Interviewer: The target is endo-1,4-beta-xylanase A from Paenibacillus: MHNPVEFEDVSSHWAKDAINDMGSRMIVSGIDDKNYKPNREITRAEFAAIIVRALGLSAEPGESSFSDVGDSDWFCKYINTAAKYGIISGYDDGNFKPYNKLTREQAMAIISRAMDITGLDTALKEDEIAVLFSGYADSEAILNYAKDGVGACLKAGIISGRGDGKIAPKENITRAEIAVIIKNLLKKSGLI

The starting minibinder is: NLINKMLEKEVEELLEEIKELMKEIREIYKRDGISKEGKKLQQRAAKIKKMYYKLLSAKVSPEEKRRRLKRIIRMAKKLIKDMKKFIKRMNQ

The predicted pose of the binder on its target:
Amino acid sequence: MHNPVEFEDVSSHWAKDAINDMGSRMIVSGIDDKNYKPNREITRAEFAAIIVRALGLSAEPGESSFSDVGDSDWFCKYINTAAKYGIISGYDDGNFKPYNKLTREQAMAIISRAMDITGLDTALKEDEIAVLFSGYADSEAILNYAKDGVGACLKAGIISGRGDGKIAPKENITRAEIAVIIKNLLKKSGLI
Amino acid sequence: NLINKMLEKEVEELLEEIKELMKEIREIYKRDGISKEGKKLQQRAAKIKKMYYKLLSAKVSPEEKRRRLKRIIRMAKKLIKDMKKFIKRMNQ
Repeated sequence: MHNPVEFEDVSSHWAKDAINDMGSRMIVSGIDDKNYKPNREITRAEFAAIIVRALGLSAEPGESSFSDVGDSDWFCKYINTAAKYGIISGYDDGNFKPYNKLTREQAMAIISRAMDITGLDTALKEDEIAVLFSGYADSEAILNYAKDGVGACLKAGIISGRGDGKIAPKENITRAEIAVIIKNLLKKSGLI
Repeated sequence: NLINKMLEKEVEELLEEIKELMKEIREIYKRDGISKEGKKLQQRAAKIKKMYYKLLSAKVSPEEKRRRLKRIIRMAKKLIKDMKKFIKRMNQ
């Protein structure tokens, strides 16, 4: 589905085209008809919903699998679906933490799992990771759990850093950055 | 070890065949949308390739490497069979 959308608060934003395109496809949503809030940090629940919609996965209403997600929360069906497909996991304590923000490296690990679903190649040899990371001054800050996912996103061209020679793996990812990453994921996967 | 090198060549040939079948499955996704079966086939393909790459850098005996290569070959052959069956069914 493709309904033209233009948010007023992104008219001069660097991510305008991706935000409006993903909004017109009903993959991302504004907070209202005119406002997207592009620089706001995304929550885990919002990210789950965006990924489930982007991949065209059926989000069926149902009982929550997590102690901190209610059956009637708008995000419950998306969280259940994202967990079912192994895209986003809950924590060992039985919580999902739907309102927590995501770091950029956490988001890339999740996007890598979405890449597996769309059939993009996420496998990397150890020397490939070193070459991919050598272009970024802060790559040593990337935690081990995230190295494969960050490497996969870089290799596929889904992400290219923040423009200052850095990946910024510990910084929280914004709604604008997610819109760009999701558009790139879909284009590289041949789904748009 | 010559036997392990022959098995690596076989894995790489199977991975190339899987890559070509993945292109066909992506065309089905474009046509029909993603499905539970198609998604699982793609995840299996990713798992097999990651297992192989991890094995290439693993510090294991030649006998353990041979066992793991043979397991990867079995998994890849089964996946190819399942991918071909899925593609045939979806194109009927």

Every structure and binding outcome here is computed rather than measured.

The binder's K36, on helix 2, sits near the target's K84. Would K36→Y bind more weakly or more strongly?

Designer: Much more strongly, the prediction says. Y36 packs against target K84 and Y85, while binder Y29 gains a hydrogen bond to the target's I117 backbone and contact with T118. The ring probably replaces charge repulsion with useful packing. This variant becomes the parent, the design that further swaps build on.

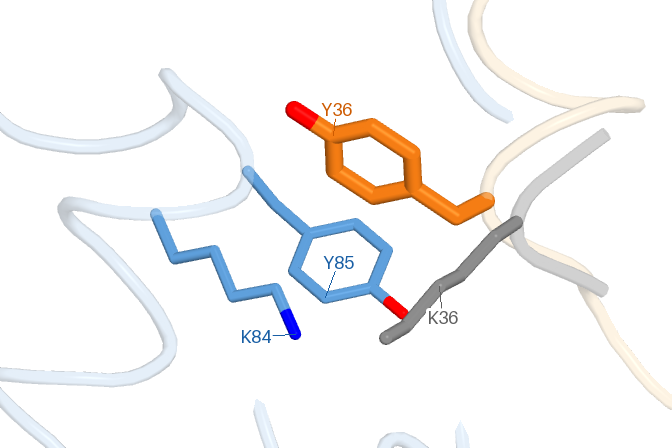
K36→Y beside target K84 and Y85, with the old side chain gray, the new one orange and target residues blue. In every panel, a dashed line is a polar contact in that particular model; the discussion ignores those that don't recur across predictions.

Interviewer: Binder K50 forms a salt bridge with target D116, hydrogen-bonds to T122 and rests against T122 and A123. What happens with K50→R?

Designer: Predicted binding decreases, so the parent stays. Arginine keeps the salt bridge, hydrogen bond and A123 contact but loses the packing against T122. Its broader tip may fit less neatly.

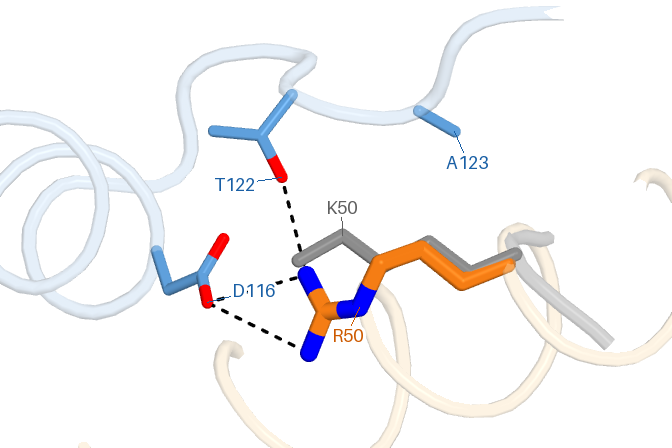
K50→R beside target D116, T122 and A123.

Interviewer: On helix 1, binder R26 touches target T118 and hydrogen-bonds to the G119 backbone. Would R26→H hold the target more firmly?

Designer: No, far less firmly in the model. Histidine bonds to the target's S189 backbone instead. Binder Y29 loses its hold on target I117 and T118, and binder I34 leaves I117. That wider disruption may be the real cost.

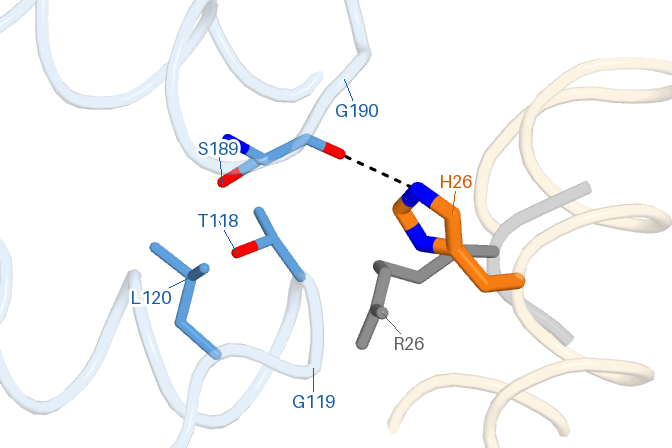
R26→H near target T118, G119 and S189.

Interviewer: Binder Q42, like R26, contacts target G119. With R26→M and Q42→I together, is binding tightened or loosened?

Designer: Greatly loosened, by the prediction. M26 keeps target T118 without the hydrogen bond, and I42 moves onto I117. Binder M22 loses target G119, and Y29 trades target I117 and T118 for L191. The shift in Y29 is again suspect, though neither swap can be blamed alone.

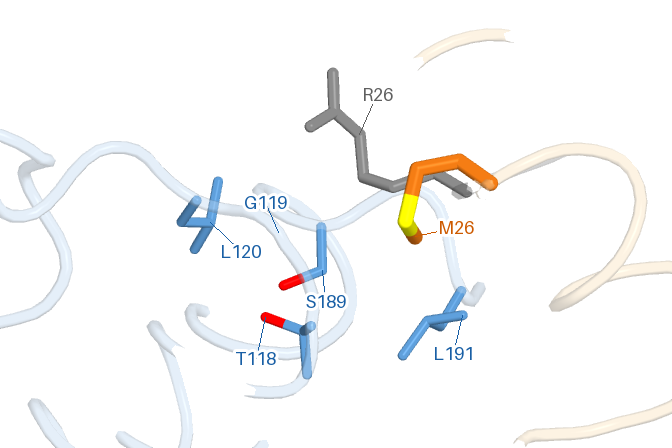
R26→M near target T118, G119 and L191.

Interviewer: Binder Y36 lies against target K84 and Y85, and binder A46 against D116. Is Y36→W with A46→V beneficial?

Designer: No, it is predicted to be very detrimental. Tryptophan keeps the same partners and binder R26 gains target S189, but V46 only grazes target D116, L120 and T122. Branched valine may suit this helical site poorly, or the larger ring may fit worse.

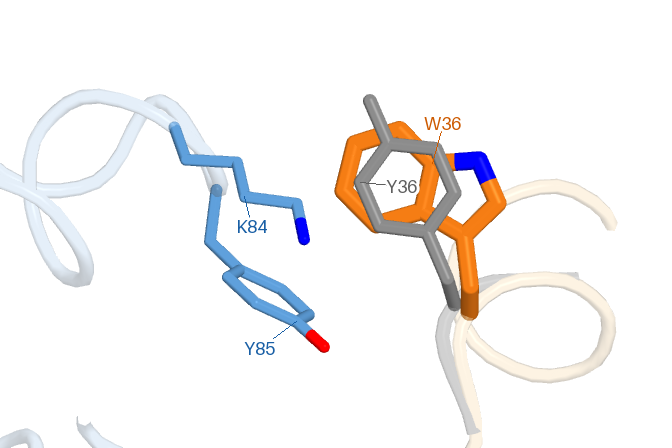
Y36→W beside target K84 and Y85.

Interviewer: Binder K39, on helix 2, leans on target Y85 and I117. Would K39→F be weaker or stronger than the parent?

Designer: Weaker, as modelled. Phenylalanine touches the same residues, so the contacts don't explain it. A bulky, rigid ring may be awkward here.

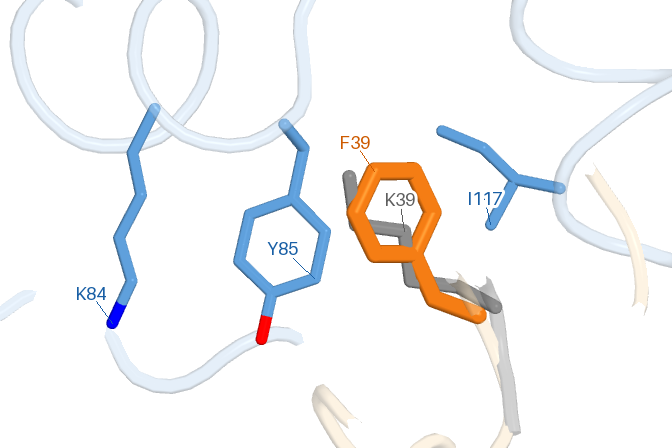
K39→F beside target K84, Y85 and I117.

Interviewer: Binder Y29, on helix 1, has that bond to the target's I117 backbone and touches T118. What does Y29→R do?

Designer: Computed binding drops sharply, and the binder has no reliable placement from which to read contacts. Flexible, charged arginine probably cannot reproduce tyrosine's pairing of a flat ring with a well-placed hydroxyl.

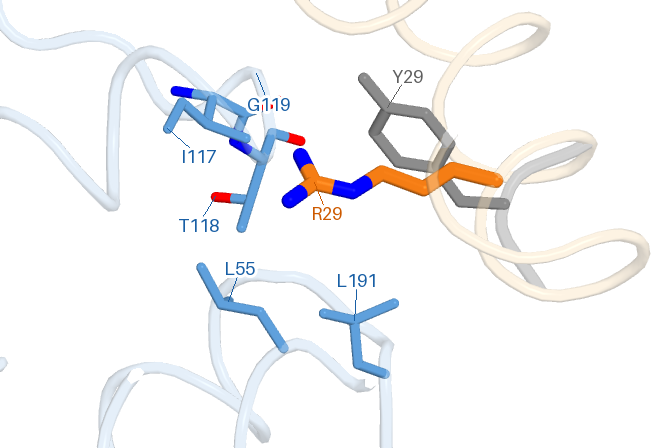
Y29→R, overlaid on the parent's pose, near target I117, T118 and L191.

Interviewer: Binder Q43 contacts target I117, and binder Y53 lies along A123, L124 and K125. Would Q43→R with Y53→F give a firmer hold?

Designer: No, a much weaker one is expected. Yet both positions keep their partners, R43 bonds to the target's Y85 backbone, and binder R26 adds packing against G119. These contacts leave the loss unexplained.

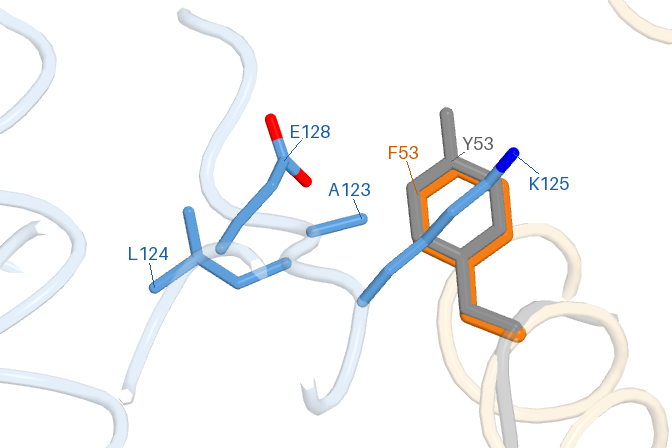
Y53→F beside target A123, L124 and K125.

Interviewer: Binder K49 touches target D121 and A123, forming a salt bridge with D121, while binder S57 just brushes E126. Do K49→L and S57→K tighten or loosen binding?

Designer: They loosen it greatly in the prediction. L49 loses the salt bridge and hardly reaches either partner. K57 settles against target E126, binder K19 pairs with D121, and binder R26 touches S189. Those gains may not repay the loss of K49, but the swaps' effects can't be separated.

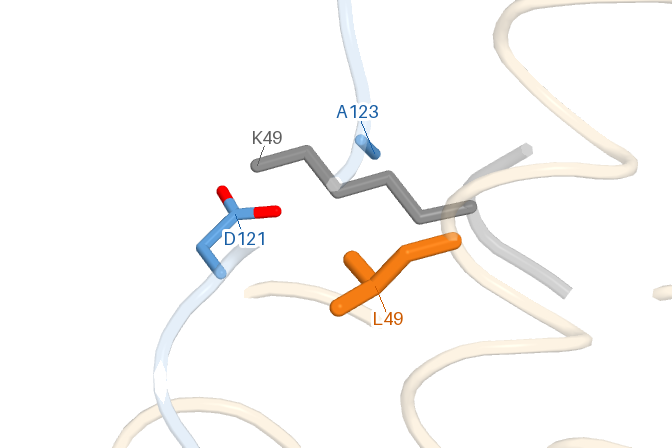
K49→L beside target D121 and A123.

Interviewer: Binder Y36 covers target K84 and Y85, and binder K50 holds D116, T122 and A123. Does Y36→H with K50→G help?

Designer: No, it badly hurts predicted binding, and no dependable bound arrangement emerges. Glycine cannot form a salt bridge and tends to destabilize helices, while histidine offers a smaller ring. Either could contribute.

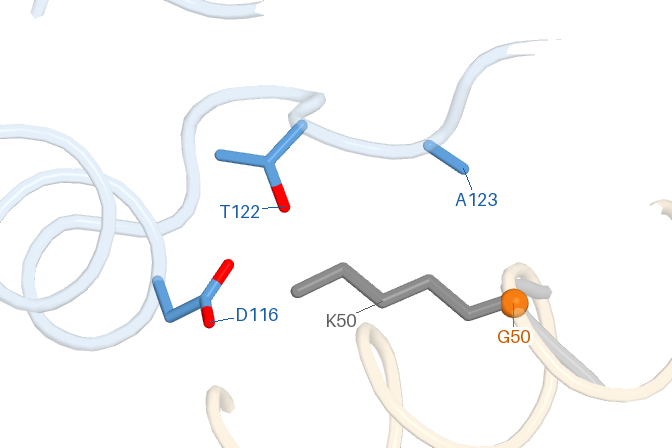
K50→G, overlaid on the parent's pose, near target D116, T122 and A123.

Interviewer: Take that same K50, along with binder R26 at target T118 and G119. Is R26→H with K50→S weaker or stronger?

Designer: Far weaker, the model suggests, and its position on the target is uncertain. H26 is already unfavorable alone, and serine is probably too short to replace lysine at target D116.

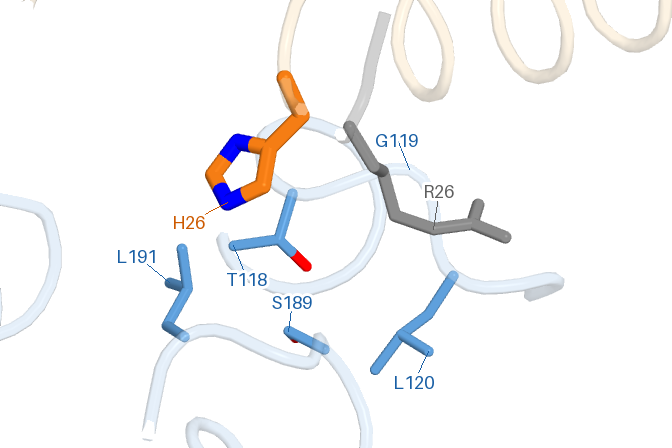
R26→H near target T118, G119, S189 and L191.

Interviewer: Binder Y36 meets target K84 and Y85, and binder Y53 spans A123 to K125. What happens with Y36→F and Y53→W?

Designer: Expected binding falls steeply, although both rings keep their partners. The missing hydroxyls or tryptophan's bulk could matter, but the contacts don't settle it.

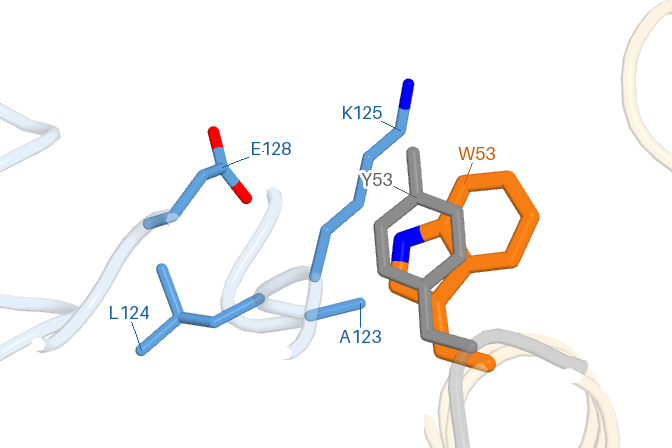
Y53→W beside target A123, L124 and K125.

Interviewer: Binder I34, in the loop between helices 1 and 2, nestles against target L55, L57 and I117. Would I34→Q grip more firmly?

Designer: No, far less firmly by the prediction, which finds no convincing way to seat it. A polar amide is probably a poor match for this hydrophobic patch.

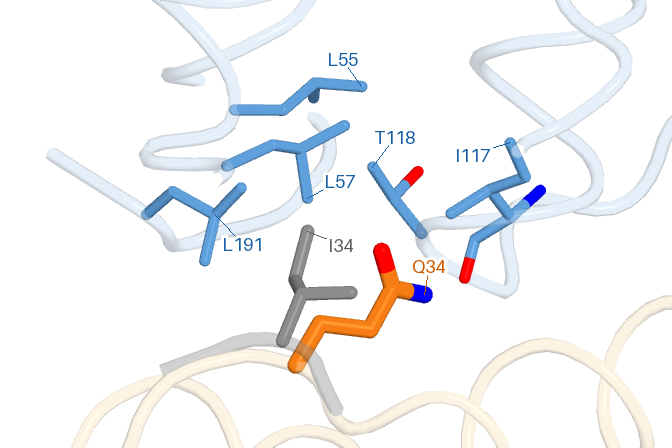
I34→Q, overlaid on the parent's pose, near target L55, L57 and I117.

Interviewer: The parent still has K39 against target Y85 and I117. With K39→V, is binding tightened or loosened?

Designer: Tightened, going by the model. Valine keeps both partners, although binder I34 loses target I117 and binder Q42 loses G119. Given the phenylalanine result, a compact nonpolar side chain seems to suit this spot. This variant is the new parent.

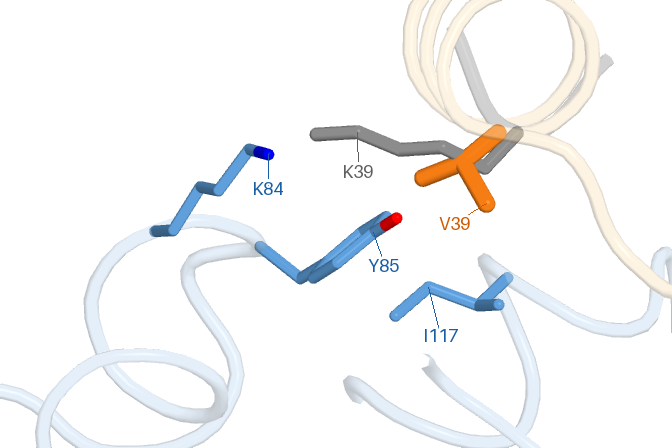
K39→V beside target K84, Y85 and I117.

Interviewer: Binder V39 now touches target Y85 and I117, and binder R26 still holds T118 and the G119 backbone. Is R26→V with V39→A beneficial?

Designer: Yes, it is predicted to be, and both swaps are kept. A39 retains its partners, and binder I34 and Q42 both pick up target I117. V26 only skims target T118 and S189, so arginine's hydrogen bond appears dispensable here, with Y29 still in place. Smaller side chains may let the helices settle closer, though neither swap earns the credit alone.

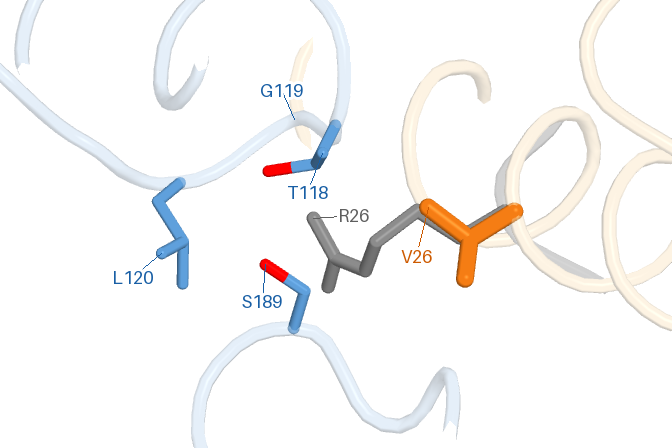
R26→V near target T118, G119 and S189.

Interviewer: Which variant is best overall?

Designer: That one, which carries R26→V, K36→Y and K39→A relative to the start and is predicted to bind far better. Its sequence is: NLINKMLEKEVEELLEEIKELMKEIVEIYKRDGISYEGAKLQQRAAKIKKMYYKLLSAKVSPEEKRRRLKRIIRMAKKLIKDMKKFIKRMNQ

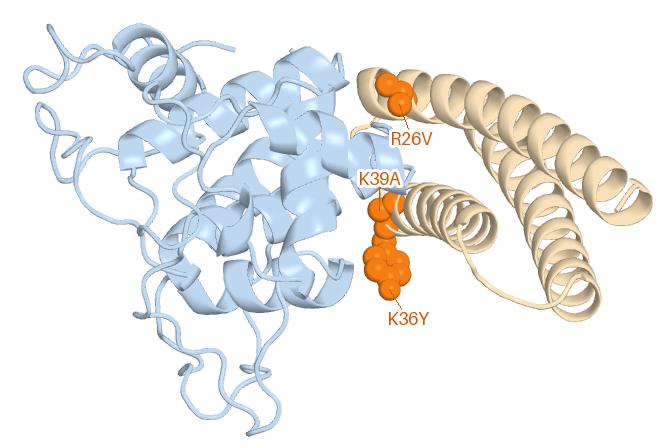
The final complex, with the target pale blue, the binder pale orange and side chains that differ from the start as orange spheres.

Interviewer: What does this target want from a binder?

Designer: The predictions favor close packing around target Y85 and I117. On the binder, that means tyrosine at 36 beside target K84, a small nonpolar residue at 39, hydrophobic I34 against target L55 and L57, and Y29 bonded to the I117 backbone. Further along helix 2, they favor lysine at 50 for target D116. They also support keeping small A46, K49 for target D121, and Y53 along target A123 to K125, though that evidence comes from paired swaps.

They argue against lysine at 36, a bulky ring at 39, a polar residue at 34, arginine at 29 or 50, and any swap at 26 that dislodges Y29.